Q: What surface of the target does the binder cover?

A: The target is a phage late-transcription coactivator. The binder, an antibody Fv, covers a patch of helices and adjoining loops where hydrophobic and polar side chains mix. Structures and binding effects here, however plausible, are computed rather than measured.

Q: These are the starting sequences.

Target: MEGKMFKNTNEFSLFIESLVVEKRISHMDAVLLYCEQNFIDPEDISGMINKNLKQKIERDMIELNYLPKKGTLDI

Binder: VH: EVQLQQSGPELEKPGASVKISCMASGYTFTLYFMNWVKQSNGKSLEWIGNIFTFTDDTRYNQKFKDKATLTVDKSSSTAYMQLKSLTSEDSAVYYCARNLLGFGSAGALDYWGQGTSVTVSS VL: DIVMTQSPATLSVTPGDRVSLSCRASQSIGKYLHWYQQKSHESPRLLIKYASEPNIPSRFSGSGSGSDFTLSINSVEPEDVGVYYCQNGYSRSITFGSGTKLEIK

The predicted pose of the binder on its target:
């Protein structure tokens, strides 16, 4: 799409970390919030997630005991 | 506490330029878009554009793309709007207002500056 | 651009009245409609986001989706005097309605 917001996955990850701190939410919830605010299907976000962010999201999924939730990320 | 503190009133001649500042405090400046809104005759609200303070990417209302220039200084958490080639039609109150996330499409403007009055003499 | 049409332009009421303010979008904008209050000599203040989510716990409630939206005030008080604006939050270009002025008889 016109005017990509982020140059690369590392820039996106830095933004998500700031969002986690500001909103005091999990990394998974921060990515889901970004998707909602930008009309992005969560299934399509995996290409923007670097290795470190992915690990943090996986930890969040473990804390949810892998129970299905609305907006669970597919990465 | 979130605050957006704008620069003071401006009185200018036709053809001049003005630069309005909006200093942000109480939040992570780079998480939010900064928007600018023109209020004419004390009622009509028009969105001028926004800037994503994280990347400096700008978006303008087509009506204002040749009138306004939006910039930020991250080190001082300050957004700027420059209006050029002023005419009496530019006399208005100008607000800065932030929104969380999104390239201007879904967010609500949750905090507003106090407004800056610009008067262009005829 | 998506045109936002507000009605009525002015609403004169008595304290204690329940009132409703209308906002219509020229095309569907889903739930992406926000409401603002502007009191005399103040900047606008966000009341309702996403059609119905309160930003401030209050007597204000929002309803609607698609193209027709309503802001309701359960029991009007004198401090509610001001102008109320709706905002399209769907398109890449933000647009506002022309406002509804609320005044006390």
């Amino acid at each position: 799409m016109e005017g990509k917001m982020f140059k690369n996955t590392n820039e996106f990850s830095l933004f998500i970390e700031s969002l986690v701190v500001e909103k005091r939410i999990s990394h998974m919830d921060a990515v889901l919030l970004y998707c909602e605010q930008n009309f992005i299907d969560p299934e399509d976000i995996s290409g923007m997630i670097n290795k470190n962010l992915k690990q943090k999201i996986e930890r969040d999924m473990i804390e949810l005991n892998y129970l299905p939730k609305k907006g669970t990320l597919d990465i | 506490e979130v605050q957006l503190q704008q620069s003071g009133p401006e009185l200018e001649k036709p053809g001049a330029s003005v630069k309005i500042s909006c200093m942000a405090s109480g939040y992570t400046f780079t998480l939010y878009f900064m928007n600018w809104v023109k209020q004419s005759n004390g009622k009509s609200l028009e969105w001028i554009g926004n800037i994503f303070t994280f990347t400096d990417d700008t978006r303008y209302n087509q009506k204002f793309k040749d009138k306004a220039t939006l910039t930020v200084d991250k080190s001082s958490s300050t957004a700027y709007m420059q209006l050029k080639s002023l005419t009496s039609e530019d006399s208005a109150v100008y607000y800065c207002a932030r929104n969380l996330l999104g390239f201007g499409s879904a967010g609500a403007l949750d905090y507003w500056g106090q407004g800056t009055s610009v008067t262009v003499s005829s | 651009d998506i045109v936002m049409t507000q009605s009525p332009a002015t609403l004169s009421v008595t304290p204690g009245d329940r009132v409703s303010l209308s906002c219509r979008a020229s095309q569907s904008i889903g739930k992406y409609l926000h409401w603002y209050q502007q009191k005399s000599h103040e900047s606008p203040r966000l009341l309702i986001k996403y059609a119905s989510e309160p930003n401030i716990p209050s007597r204000f409630s929002g309803s609607g989706s698609g193209s027709d939206f309503t802001l309701s005030i359960n029991s009007v008080e004198p401090e509610d005097v001001g102008v109320y604006y709706c905002q399209n939050g769907y398109s890449r270009s933000i647009t506002f309605g022309s406002g509804t002025k609320l005044e006390i008889k």

How are residues identified?

A: Numbering is sequential along each chain, not an antibody scheme. Binder residues are marked heavy or light; the rest are the target's.

Q: What does heavy T55V/D56G/S105I do?

A: Heavy Thr55 grazes Met5 and Glu11, heavy Asp56 has no steady contact, and heavy Ser105 rests on Phe39. The design is a poorer predicted binder. It has no reliable pose, so the cause is unclear.

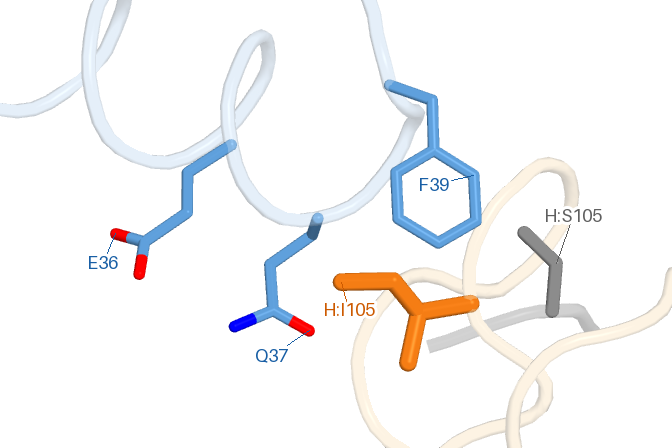
Heavy S105I near Glu36, Gln37 and Phe39, with the old side chain gray, the new orange and target residues blue. Only one of the repeated predictions is pictured each time, with dashes for its possible hydrogen bonds; the text counts only contacts that most of the models share.

Q: And heavy F54L/S105E with light Y32K?

A: Heavy Phe54 lies against Phe6, Glu11, Leu14 and Phe15, while heavy Ser105 and light Tyr32 touch Phe39. The modelled interaction gets weaker. Placement is uncertain, but losing two rings and adding charges beside Phe39 may spoil hydrophobic packing.

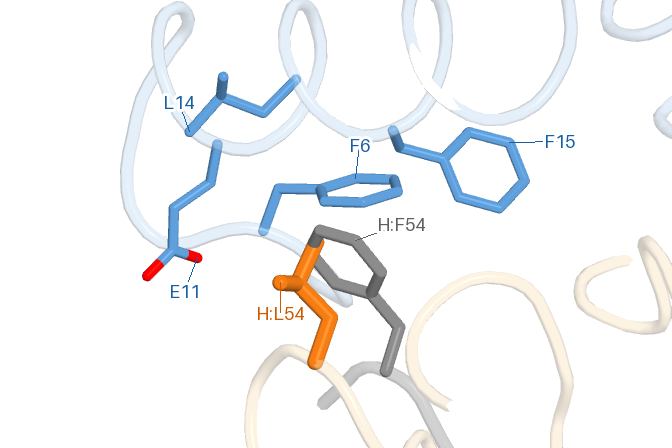
Heavy F54L with Phe6, Glu11, Leu14 and Phe15.

Q: What about heavy F33N/G107N?

A: Heavy Phe33 touches Met5, and heavy Gly107 has no regular partner. The pair is predicted to stabilize the complex, and this design becomes the parent. Heavy Asn107 packs against Gln37 and makes a backbone hydrogen bond to it, while heavy Asn33 holds no steady contact. Heavy Tyr32 loses its bond to Glu22, and heavy Ser105 leaves Phe39. The Gln37 link may outweigh these losses, though neither substitution is tested alone.

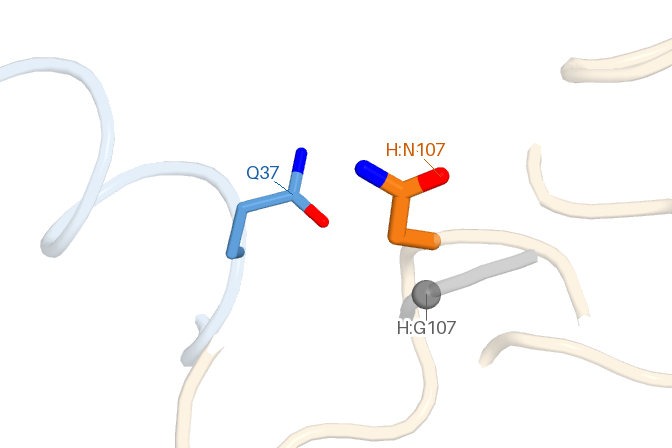
Heavy G107N beside Gln37.

Q: How does heavy L31E/F52L/T55L fare?

A: Heavy Leu31 sits against Phe15, Ser18, Leu19 and Glu22. Heavy Phe52 and Thr55 both meet Met5 and Phe6, the ring also reaching Phe15. The design is far inferior by the score, with no dependable pose. Glutamate probably suits neither the hydrophobic patch nor the like-charged Glu22.

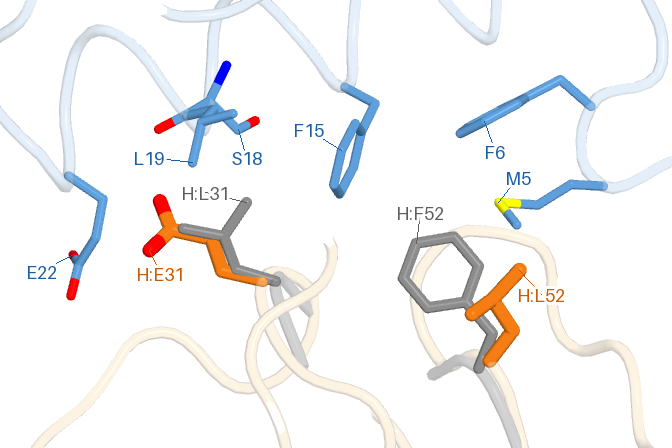
Heavy L31E/F52L laid onto the parent's pose, near Met5, Phe6, Phe15 and Glu22.

Q: What happens with heavy R59L/L100F/G104S?

A: Heavy Arg59 forms a salt bridge with Glu2, heavy Leu100 touches Lys23, and heavy Gly104 bonds through its backbone to Asn38. Predicted binding weakens. Heavy Phe100 adds Leu19 and Leu33, and heavy Ser104 bonds to Gln37's backbone. However, the Glu2 bridge disappears, as do light Lys31's bridge to Glu36 and heavy Asn107's bond to Gln37. The added packing apparently cannot repay those polar losses.

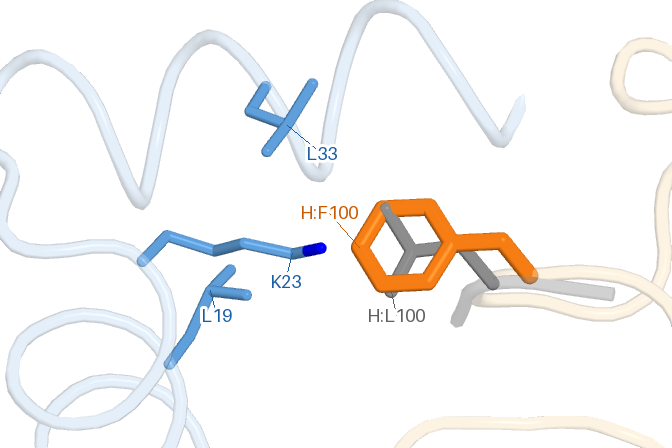
Heavy L100F with Leu19, Lys23 and Leu33.

Q: And heavy Y27A/T55I?

A: Heavy Tyr27 only brushes Glu22, and heavy Thr55 rests on Met5 and Phe6. This is a poorer predicted binder than the parent. Heavy Ile55 adds Lys4 and heavy Asp57 gains Gly3 and Lys4, while heavy Tyr32 loses a hydrogen bond to Lys23. The contacts do not clearly explain the decline; the deleted ring may support its own loop.

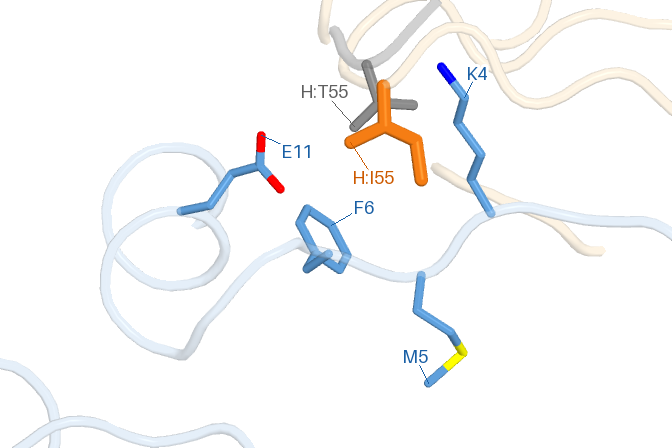
Heavy T55I with Lys4, Met5, Phe6 and Glu11.

Q: What of heavy T28H with light Y32F?

A: Heavy Thr28 hydrogen-bonds to Glu22, and light Tyr32 leans on Phe39. The substitutions are predicted to destabilize the complex greatly, leaving its arrangement uncertain. Each removes a hydroxyl, and the threonine's is the one with an evident partner.

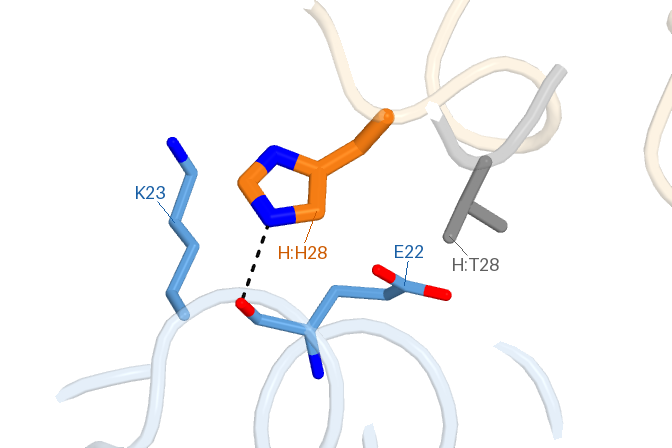
Heavy T28H near Glu22 and Lys23.

Q: How about heavy T28R/N107I?

A: These replace the residues bonded to Glu22 and Gln37, respectively. The modelled interaction gets much weaker, and no trustworthy pose emerges. Arginine could in principle pair with glutamate, so size and geometry may matter more than charge here, or the isoleucine may be responsible.

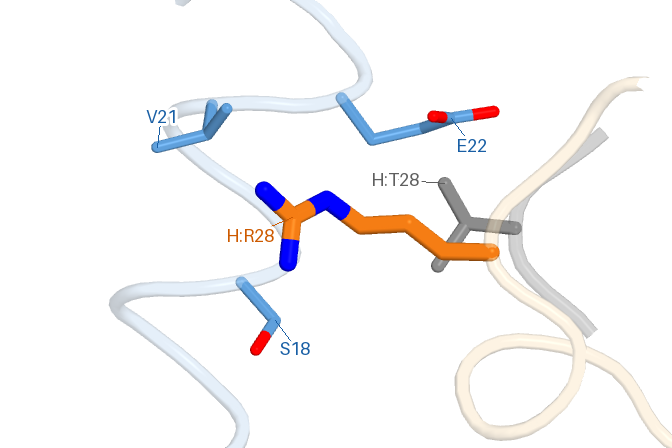
Heavy T28R with Ser18, Val21 and Glu22.

Q: What comes of heavy G104W with light Y90W?

A: Heavy Gly104 has its backbone bond to Asn38, and light Tyr90 lies against Phe39. The design is inferior by the score. Yet heavy Trp104 keeps that bond, adds another and touches Glu2 and Phe39, while light Trp90 retains Phe39. The contacts leave this unexplained, though replacing a flexible glycine could strain the loop.

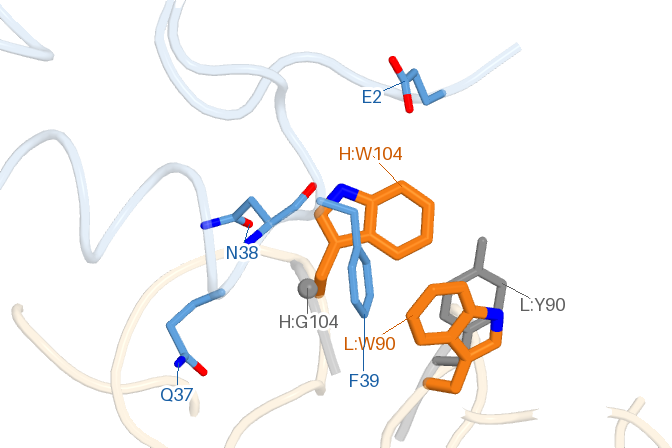
Heavy G104W and light Y90W with Glu2, Gln37, Asn38 and Phe39.

Q: And heavy L31I/R59Q/A106I?

A: Heavy Leu31 covers the patch around Phe15, heavy Arg59 pairs with Glu2, and heavy Ala106 meets Gln37 and Phe39. The result is a poorer predicted binder whose position is unresolved. Glutamine cannot keep a salt bridge, and the branched isoleucines may fit badly.

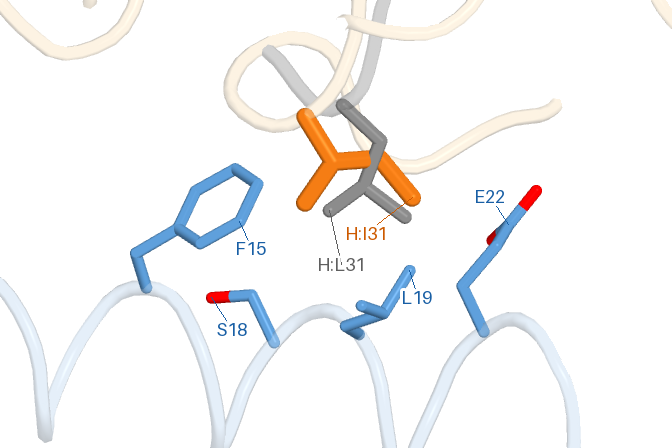
Heavy L31I with Phe15, Ser18, Leu19 and Glu22.

Q: What does heavy L101D/G104S do?

A: Heavy Leu101 nestles among Phe15, Leu19, Leu33, Tyr34 and Gln37, and heavy Gly104 bonds to Asn38. The change is predicted to destabilize the complex. Heavy Asp101 keeps only Gln37, to which heavy Ser104 now bonds, and other contacts reshuffle, with heavy Phe54 losing Phe6. A short charged side chain is probably a poor substitute in this largely hydrophobic hollow.

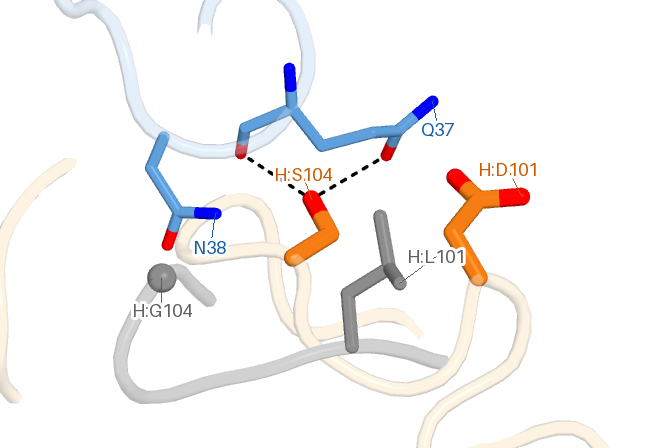
Heavy L101D/G104S near Gln37 and Asn38, with the old binder laid onto the new pose.

Q: What about heavy L31Y/L100R/L101I?

A: These leucines cover the Phe15 patch, Lys23 and the hollow by Leu33, respectively. The design is a much poorer predicted binder, without a credible pose. Tyrosine may crowd the helix, and arginine brings positive charge toward Lys23.

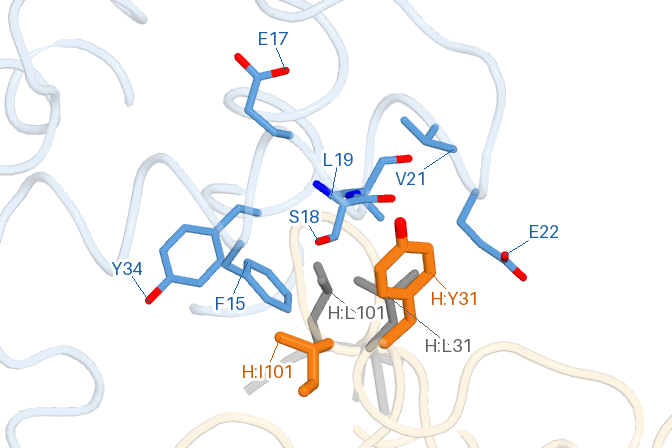
Heavy L101I/L31Y laid onto the parent's pose, near Phe15, Leu19, Glu22 and Tyr34.

Q: And heavy F54M with light Y90L?

A: Heavy Phe54 contacts Phe6, Glu11, Leu14 and Phe15, and light Tyr90 contacts Phe39. The modelled interaction becomes far weaker, with no clear docking. Both replacements are hydrophobic, which suggests that a flat ring matters at one or both sites.

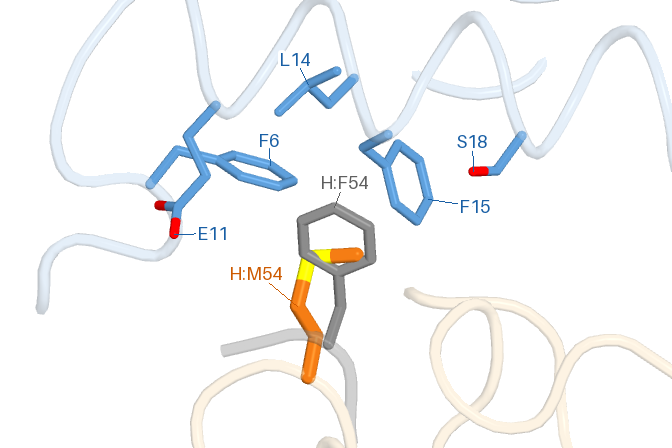
Heavy F54M with Phe6, Glu11, Leu14 and Phe15.

Q: How does heavy L31F/G102K with light G89D turn out?

A: Heavy Leu31 lies on the Phe15 helix, heavy Gly102 skims Met5 and Asn38, and light Gly89 skims Phe39. By the score, the design is far inferior. The pose is unreliable; all three residues grow, so crowding is plausible.

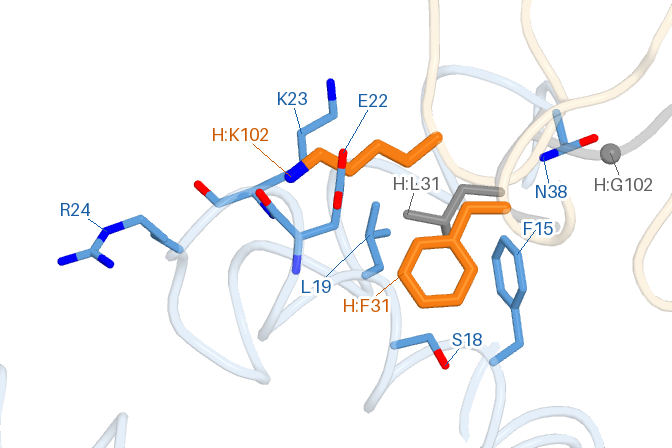
Heavy L31F/G102K laid onto the parent's pose, near Phe15, Leu19, Glu22 and Asn38.

Q: What of heavy L31W/N107Q?

A: Heavy Leu31 spans Phe15 to Glu22, and heavy Asn107 holds Gln37. The pair is predicted to destabilize the complex severely, and no firm placement results. Every replacement of this leucine, whether charged, branched or aromatic, accompanies a decline. That suggests its shape matters, although other substitutions always come along.

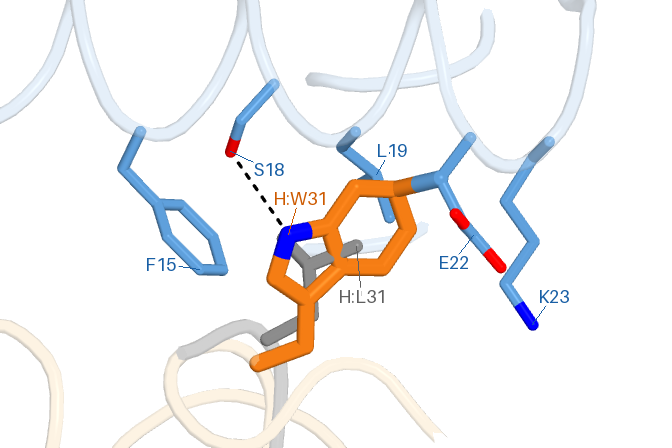
Heavy L31W with Phe15, Ser18, Leu19 and Glu22.

Q: And heavy F52L with light Y32R?

A: Heavy Phe52 sits among Met5, Phe6 and Phe15, while light Tyr32 meets Phe39. This is a far poorer predicted binder, of uncertain orientation. Both designs containing heavy F52L drop steeply, hinting that leucine cannot fill the ring's place.

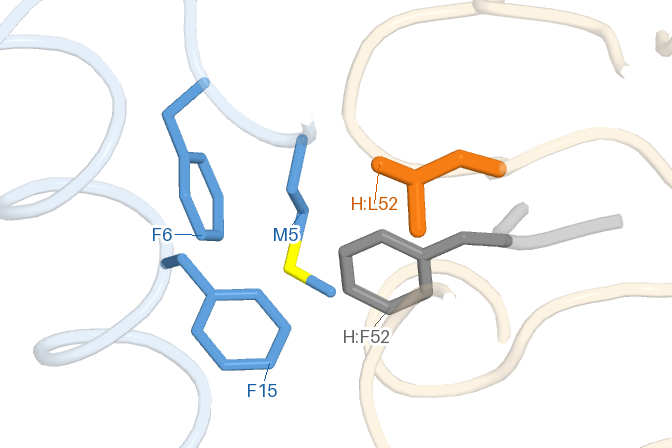
Heavy F52L with Met5, Phe6 and Phe15.

Q: What happens with heavy D57W/G102E and light S91T?

A: Heavy Asp57 grazes Lys4 and Met5, heavy Gly102 grazes Met5 and Asn38, and light Ser91 has no steady contact. The modelled interaction gets much stronger, making this the new parent. The pose shifts: heavy Trp57 packs against Glu2 and Met5, heavy Glu102 makes a backbone bond to Gln37, and light Thr91 brushes Phe39. Heavy Tyr32 switches from Lys23 to Glu22, and heavy Leu101 gains a backbone bond to Lys23, while heavy Leu31 releases Leu19 and heavy Leu100 releases Lys23. The broad indole plausibly covers Met5 better than aspartate does, but the credit cannot be divided.

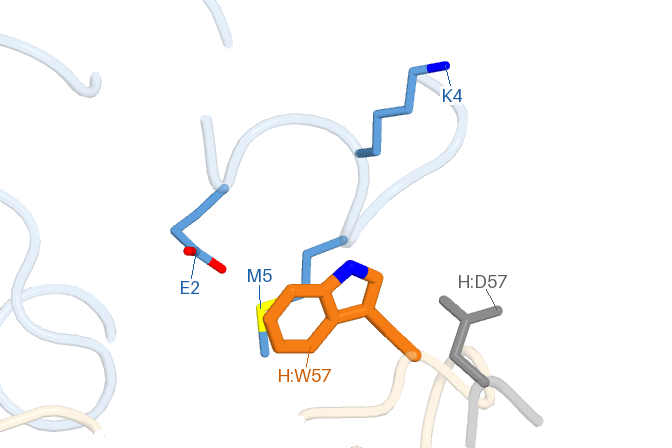
Heavy D57W with Glu2, Lys4 and Met5.

Q: How about heavy D56G/F103Y/S105V?

A: In this parent, heavy Asp56 lacks a steady partner, heavy Phe103 touches Asp29, Leu32 and Leu33, and heavy Ser105 skims Glu36 and Gln37. The design is superior by the score and is carried forward. Heavy Tyr103 keeps both leucines, trades Asp29 for Glu36 and bonds to Lys70's backbone, while heavy Gly56 and Val105 add no contacts. Heavy Asn33 now bonds to Asn38, and heavy Phe52 reaches Tyr34 and Asn38, though some contacts go, including heavy Glu102's bond. A ring with an added hydroxyl may suit this partly polar edge, but its effect is not isolated.

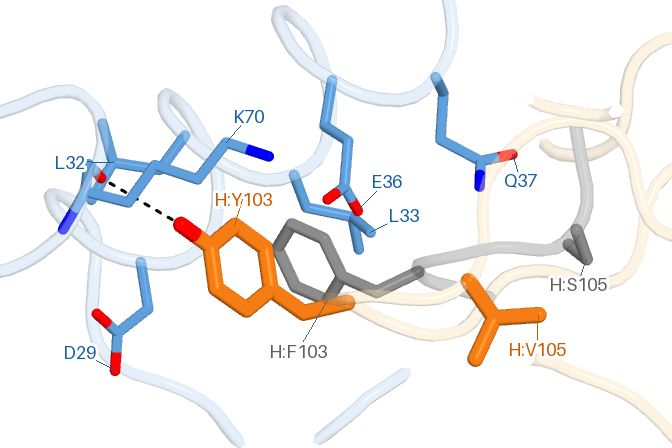
Heavy F103Y/S105V with Leu32, Leu33, Glu36, Gln37 and Lys70.

Q: Which design is best overall?

A: That last one, combining heavy F33N/D56G/D57W/G102E/F103Y/S105V/G107N with light S91T. It is a far better predicted binder than the start, with a confidently modelled interface.

Its sequence: VH: EVQLQQSGPELEKPGASVKISCMASGYTFTLYNMNWVKQSNGKSLEWIGNIFTFTGWTRYNQKFKDKATLTVDKSSSTAYMQLKSLTSEDSAVYYCARNLLEYGVANALDYWGQGTSVTVSS VL: DIVMTQSPATLSVTPGDRVSLSCRASQSIGKYLHWYQQKSHESPRLLIKYASEPNIPSRFSGSGSGSDFTLSINSVEPEDVGVYYCQNGYTRSITFGSGTKLEIK

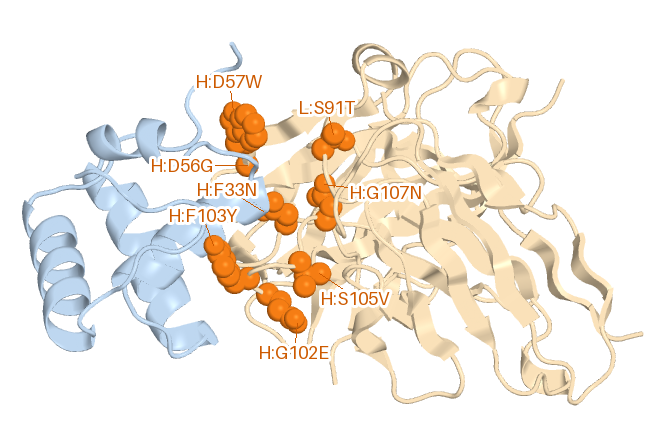
The final complex, with the target pale blue, the binder pale orange and side chains differing from the start as orange spheres.

Q: What does this target want from a binder?

A: The predictions favor a hydrophobic core built mainly by the heavy chain: aromatic rings at heavy 52 and 54 against Phe6 and Phe15, leucine at heavy 31 on the Phe15 helix, and leucine at heavy 101 against Leu19 and Leu33. At the edges, they favor tryptophan at heavy 57 over Met5 and tyrosine at heavy 103 by Leu32 and Lys70.

Hydrogen bonds complete the modelled interface: heavy Thr28 and Tyr32 to Glu22, heavy Asn33 and Arg59 to Asn38, and the backbone of heavy Leu100 and Gly104 to Gln37 and Glu36. Heavy Ala106 and Asn107 cover Phe39 with light Arg92.

The predictions disfavor charge or altered shape at the core leucines, loss of the core rings, larger residues at heavy 28 or 104, and replacement of light Tyr32 or Tyr90. More contacts alone do not ensure a gain, and since substitutions always come in groups, each single-position preference remains an inference.